Mutating a nanobody against an Smr domain-containing protein

The target was an Smr domain-containing protein from the Terrabacteria group, possibly just one domain of it: MYRVDLHLKGETTESALYHLKQAIALSRKQHEKVLCAIVGYGSRGGTHKIQTAVLQELAVLKEKKQVKDYIIGSDMDLFSPRYQQLKGKEWIPEEVKRAKNPGEVIIIL

The starting nanobody was: QVQLVESGGGLVQAGGSLRLSCAASGRTSSLVAVGWFRQAPGKEREFVAAINLRGGSTYYADSVKGRFTISRDNAKNTVYLQMNSLKPEDTAVYYCAAQTINFINYDDENVYVYWGQGTQVTVSS

The predicted pose of the binder on its target:
């Protein structure tokens, strides 16, 4: 599973979204089923600017069928309706499901 | 477009040292990480070391930890691989490679999009 870090110090939301799209394109070219985007967790004063922008963009990409689905790591709970409805969850490594990392977004390609 | 050129390879006795250089030119501001890979005759290319150019974090294959040091010159767009305590098993063609996307899979050659032509390192017994 590829892991792309989108929340480097000083990263703008525009740059993060550019890199997100490039990471998706490379991962698809390499025939990856899942991409992990590291978006951070309340960085720089508790704001979620990168996470919010990434989730908004992924909603658009899912609508355009350019990604199959996506989920915040903390929502990977067997009894969560979001997780139960997640497409392609069989491709997510079990250690990632157990970690439930709120600083990650798992993208099903 | 980015070009990578390795230098500093050569013949050295076991126990000796070499310093490899990877000089980048072109749109170097797009680079986010540099890695070194090596390929011995009849073997698959393997990860050696990487450096994240933004934070300066370094990563090493277990076989070279404690002997090799990766570093950078912030002003010269050059990455170095200092190789100490060289062994015959270190004999290989050494390649530098670069990423433009910050994948943290530093040991996976498929995340590197620019590659040098390689420099030969030969360690004699």

The site combined the target's N-terminal stretch (M1 to D5), a loop carrying L8 and E11, and a helix face running from H19 to Q30. The nanobody met it mainly through CDR3. Numbering is sequential along each chain, with no antibody scheme. All structures were computed, and every verdict on binding came from a prediction rather than a measurement. Each design was built on the best one so far, called the reference, and all mutations were in the binder.

The first design combined F103L and D108E in CDR3. F103 lay against target Y2, V4, A23 and L26, while D108 only grazed Y2. With this pair, predicted binding got worse. L103 kept only target V4, and E108 still grazed Y2. Leucine was probably too small to span strand and helix, though the mutations were not separated.

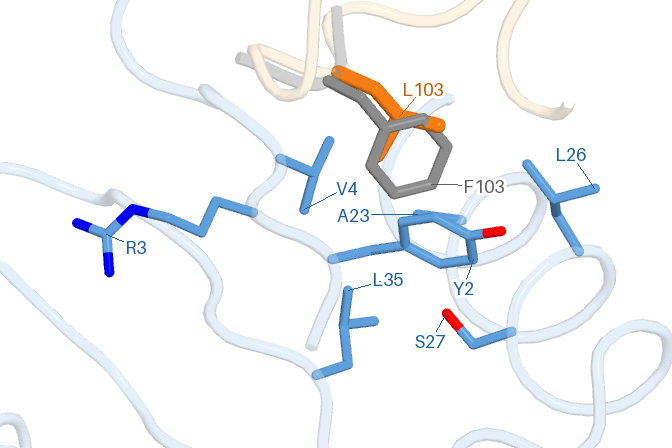
F103L beside target Y2, V4, A23 and L26, with the old side chain gray, the new one orange and target residues blue. In every panel, a dashed line is a polar contact in that particular model; the text goes by what most predictions agree on, which may be fewer bonds.

I101G removed a CDR3 side chain that rested on target Q22 and A23. The modelled complex stayed about as stable as before, and the reference was kept. G101 just brushed target V4 and H19, but binder N102 picked up target E11 and H19, and binder D108 settled against target Y2, which may have compensated.

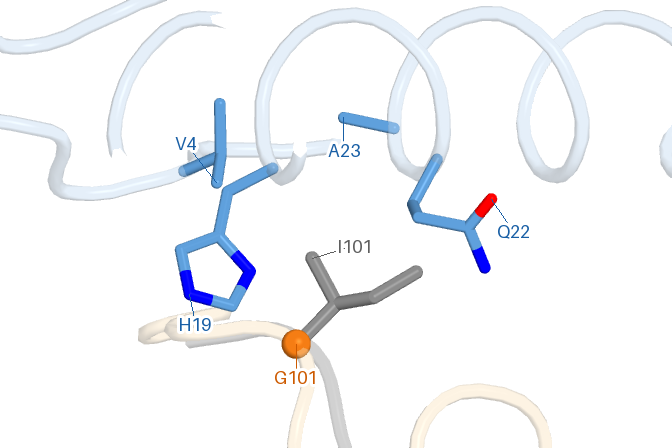
I101G with target V4, H19, Q22 and A23.

N102R and V111P came next, both in CDR3. N102 made a backbone hydrogen bond to target D5 and touched L8, and V111 touched target Y2. The binder bearing both was predicted to stick far worse than the reference. Those contacts survived, and R102 added target H19 and a salt bridge to E11, while binder R54 lost its own bridge to E11. The new charge pair may merely have displaced an old one, and either mutation could have strained the loop.

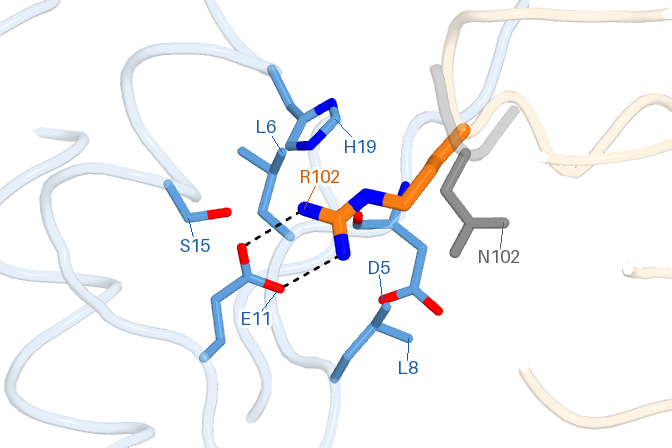
N102R with target D5, L8, E11 and H19.

G55D changed a CDR2 residue with no lasting target contact, and I104L changed a CDR3 residue that bonded to the backbone of target R3 and leaned on R3 and I38. Swapped into the reference, the pair boosted predicted binding and was carried forward. L104 kept the backbone bond and target I38, and binder D108 moved onto target Y2. Leucine may have let the loop seat better, but G55D could also have contributed.

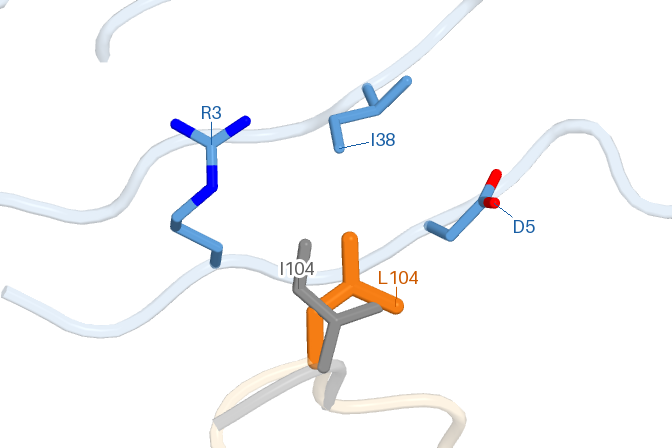
I104L with target R3, D5 and I38.

V34T in CDR1 and V113D in CDR3 replaced two valines, neither in steady contact with the target. Once they were in, the binder was predicted to bind more tightly, and this became the reference. Neither new residue engaged the target, although binder I101 gained target H19. An indirect effect on loop shape is possible, but the contacts do not really explain the gain.

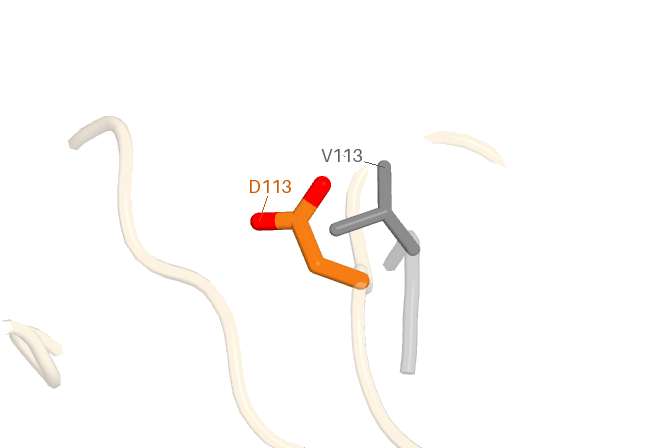
V113D, with no target residue near enough to draw.

R54V in CDR2 was paired with F103G. By now R54 only skimmed target L8 and K9, while F103 still sat among target Y2, V4, A23 and L26. Predicted affinity turned out far lower. The binder could not be placed reliably, so there were no new contacts to read. Losing the aromatic ring seems a likelier cause than losing a marginal arginine contact.

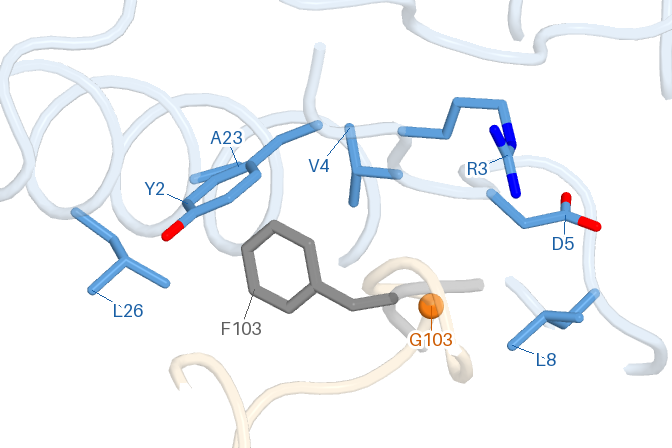
F103G with target Y2, V4, A23 and L26.

L104Q and N105Q altered neighbors along the target's N-terminal strand. L104 bonded to target R3 and touched I38, while N105 hydrogen-bonded to the backbone of target M1 and R3 and lay against Y2. When it came to these glutamines, computed binding got worse. The hydrogen bonds persisted, but Q104 traded target I38 for contact with R3. A polar group at 104 or the extra length at 105 may have fitted less well.

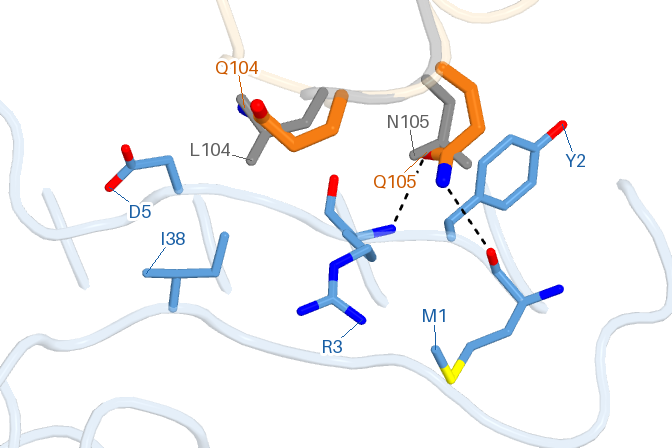
L104Q and N105Q with target M1, Y2, R3 and I38.

F103Q, on its own, replaced the ring lying among target Y2, V4, A23 and L26. Owing to this mutation, the modelled complex weakened greatly. Q103 reached target V4 and L26 but lost Y2 and A23. This isolated position 103, and it suggests that a flexible polar amide cannot stand in for a broad nonpolar ring in this hydrophobic patch.

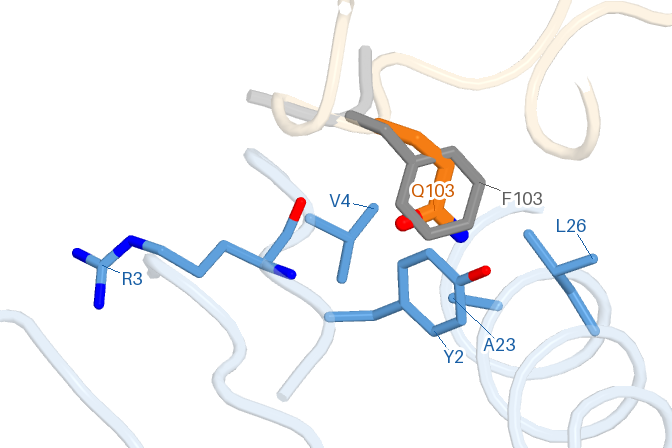
F103Q with target Y2, V4, A23 and L26.

T100F and I101L faced the target helix, where T100 grazed target H19 and I101 rested on target H19 and Q22. The binder carrying them was expected to hold on less well than the reference. F100 only brushed target Y18, and L101 kept the same partners. The added ring apparently found nothing to fill, though the contacts leave the loss unexplained.

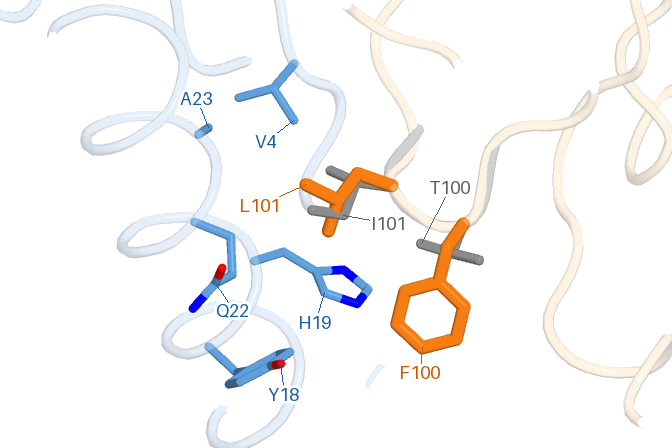
T100F and I101L with target Y18, H19 and Q22.

N110S shortened a CDR3 residue that touched and hydrogen-bonded to target Q30. Placed in the reference, it did not appreciably alter predicted binding and was not kept. S110 still touched Q30 but bonded to target Y2, while binder D108 lost its hold on Y2. This looks like an even exchange of polar contacts.

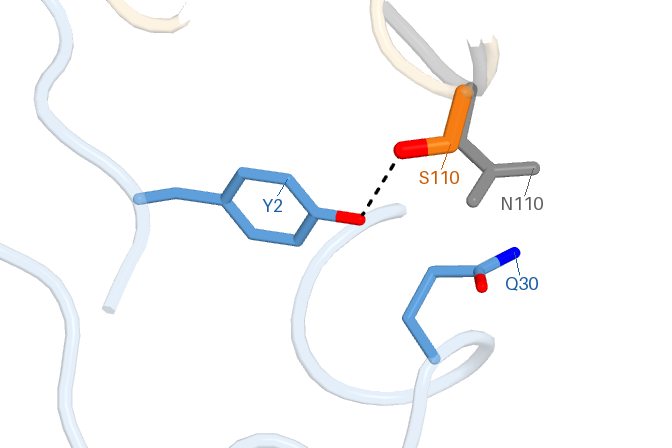
N110S with target Y2 and Q30.

R54N came with L104G. R54 skimmed target L8 and K9, and L104 touched target I38 while bonding to R3. With both in place, the binder was predicted to bind more loosely. N54 grazed target L8, and G104 kept the backbone bond but lost I38. Glycine probably cost both nonpolar contact and backbone stiffness, although R54N was not tested alone.

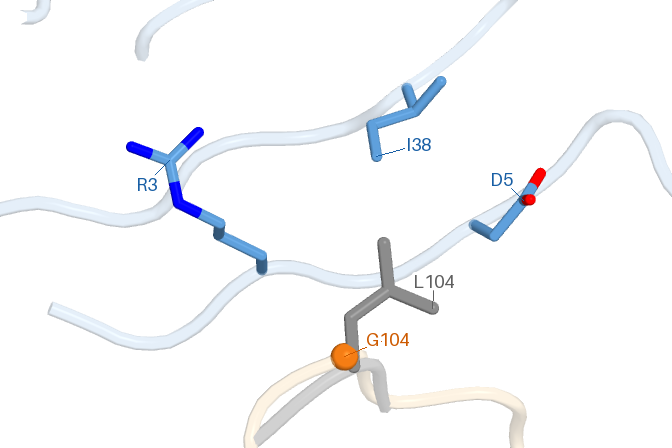
L104G with target R3, D5 and I38.

V32A in CDR1 was combined with N105P. V32 had no stable target contact, whereas N105 bonded to the backbone of target M1 and R3. Computed affinity came out far lower. P105 still lay against target Y2, but both hydrogen bonds were gone, despite added contacts from binder F103 and L104. Proline cannot donate a hydrogen bond, which makes it the likelier culprit.

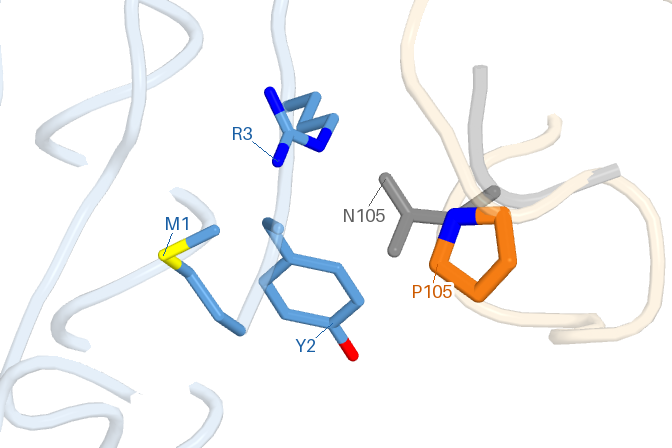
N105P with target M1, Y2 and R3.

I101L returned alongside N105Y, with I101 starting on target H19 and Q22 and N105 bonded to target M1 and R3. For this combination, predicted binding got much worse. L101 kept its partners, and Y105 spread over target M1, Y2 and R3 but lost the bond to R3. Since the other design with I101L fell less far, tyrosine was plausibly a poor substitute for the compact amide.

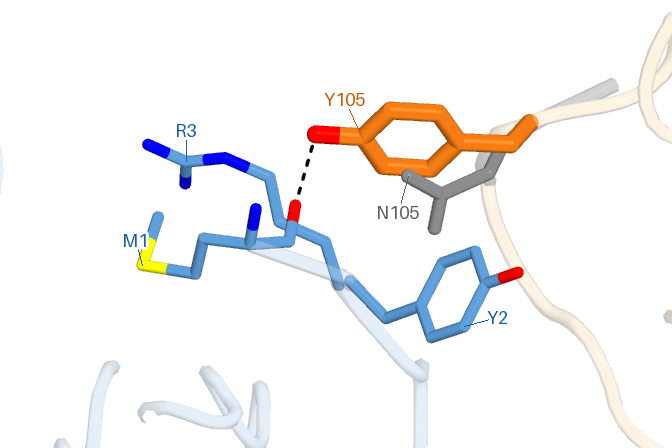
N105Y with target M1, Y2 and R3.

N102P changed the residue that bonded to the backbone of target D5 and touched D5 and L8. As a result, the modelled complex strengthened, and this became the reference. P102 kept the backbone bond, as proline can through its carbonyl, and nestled against target V4, L8 and H19. Binder I101 shifted from target H19 to A23, and binder L104 gained target R3 and D5. The ring probably added nonpolar contact while holding the loop in a suitable shape.

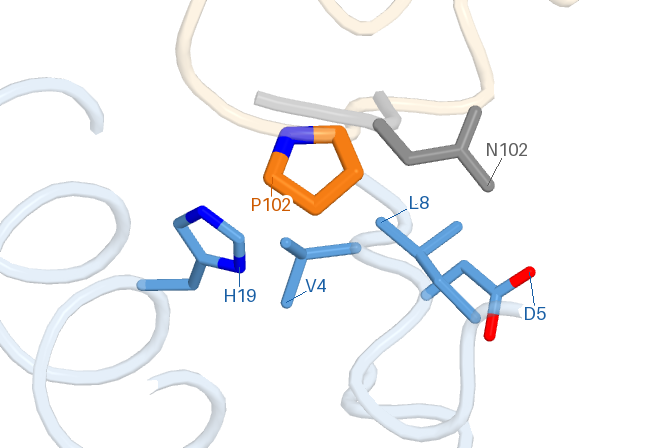
N102P with target V4, D5, L8 and H19.

V32I and R54L changed two residues that now both leaned on target L8. The binder bearing them was predicted to stick about as well as the reference, which stayed in place. L54 kept L8, while I32 only brushed it. That contact apparently needed no positive charge at 54.

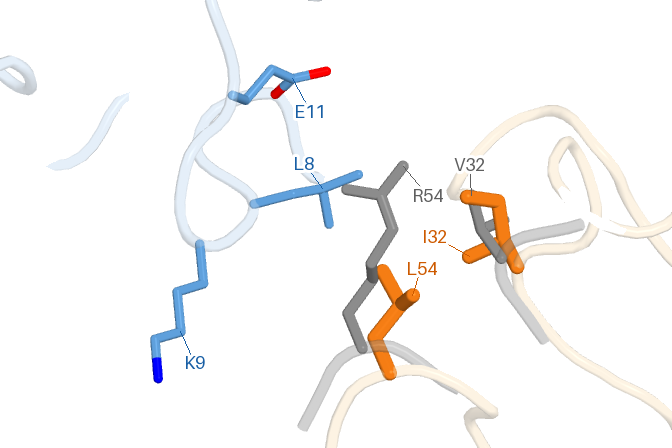
V32I and R54L with target L8, K9 and E11.

P102I was paired with D108V. P102 sat against target V4, L8 and H19, and D108 touched and hydrogen-bonded to target Y2. Introduced into the reference, they severely impaired predicted binding. I102 held target D5 and L8 but lost V4 and H19, and V108 hardly reached target Y2. The neighboring shifts seen with proline also reversed. Lost rigidity, the lost hydrogen bond or both could be responsible.

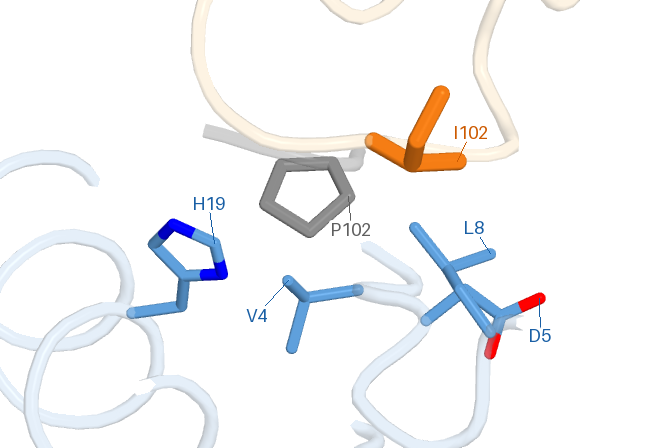
P102I with target V4, D5, L8 and H19.

D108W and N110F replaced residues that hydrogen-bonded to target Y2 and Q30, respectively. Once both were made, the binder was expected to bind far more loosely. Neither aromatic residue kept a steady target contact, suggesting that this part of the loop no longer seated against the site.

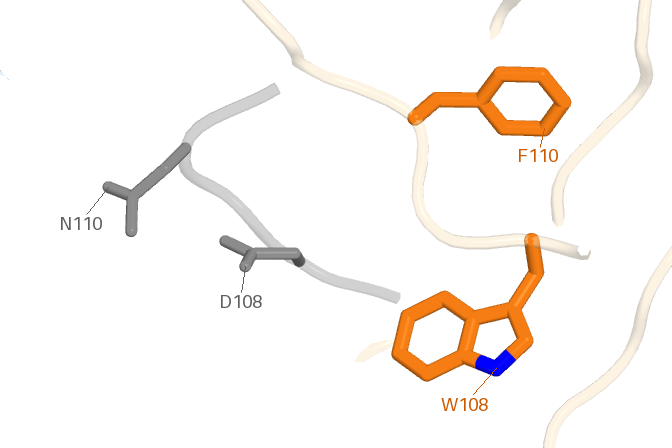
D108W and N110F, with the old binder laid onto the new pose and no target residue near enough to draw.

D108W was then combined with N110T, replacing the same partners of target Y2 and Q30. Predicted affinity turned out essentially unchanged, and the reference was retained. W108 lay against target M1 and Y2, while T110 bonded to target Y2 and touched Q30. This differed from the previous design only at 110, so with W108 present, phenylalanine there accounted for the drop, probably through its bulk and lack of a polar group.

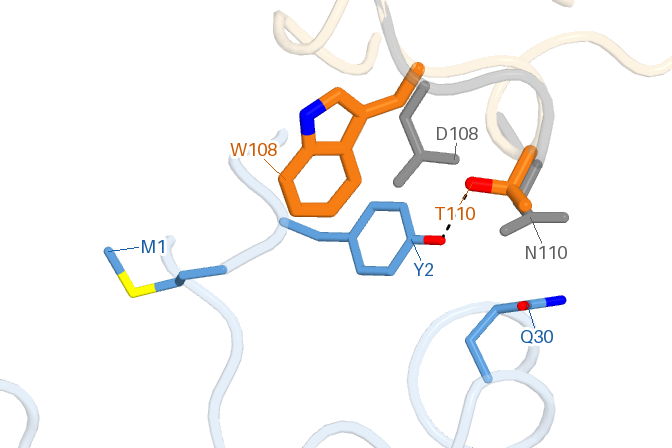
D108W and N110T with target M1, Y2 and Q30.

The best design overall carried V34T, G55D, N102P, I104L and V113D, and was predicted to bind far better than the start: QVQLVESGGGLVQAGGSLRLSCAASGRTSSLVATGWFRQAPGKEREFVAAINLRDGSTYYADSVKGRFTISRDNAKNTVYLQMNSLKPEDTAVYYCAAQTIPFLNYDDENVYDYWGQGTQVTVSS

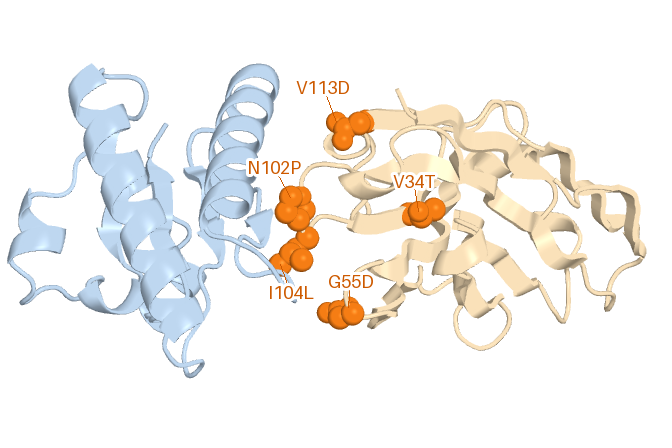
The whole final complex, with the target pale blue, the binder pale orange and the side chains that differ from the start as orange spheres.

For this target, the predictions favor a CDR3 whose residues 102 to 105 run along the N-terminal strand, with backbone bonds to target R3 and D5. They favor proline at binder position 102 against target V4, L8 and H19, and phenylalanine at 103 between strand and helix, both supported by single mutations. On the weaker evidence of paired mutations, they favor leucine at 104 and asparagine at 105, whose amide reaches the target backbone.

At the edge of the interface, they favor a small polar residue at binder position 110, near target Q30 and Y2, and allow some latitude at 32, 54, 101 and 108. Binder T34, D55 and D113 came with predicted gains, but their individual roles are unresolved. The changes to avoid are a smaller or polar residue at 103, a bulky aromatic at 110 and, more tentatively, glycine or glutamine at 104 and replacements for N105.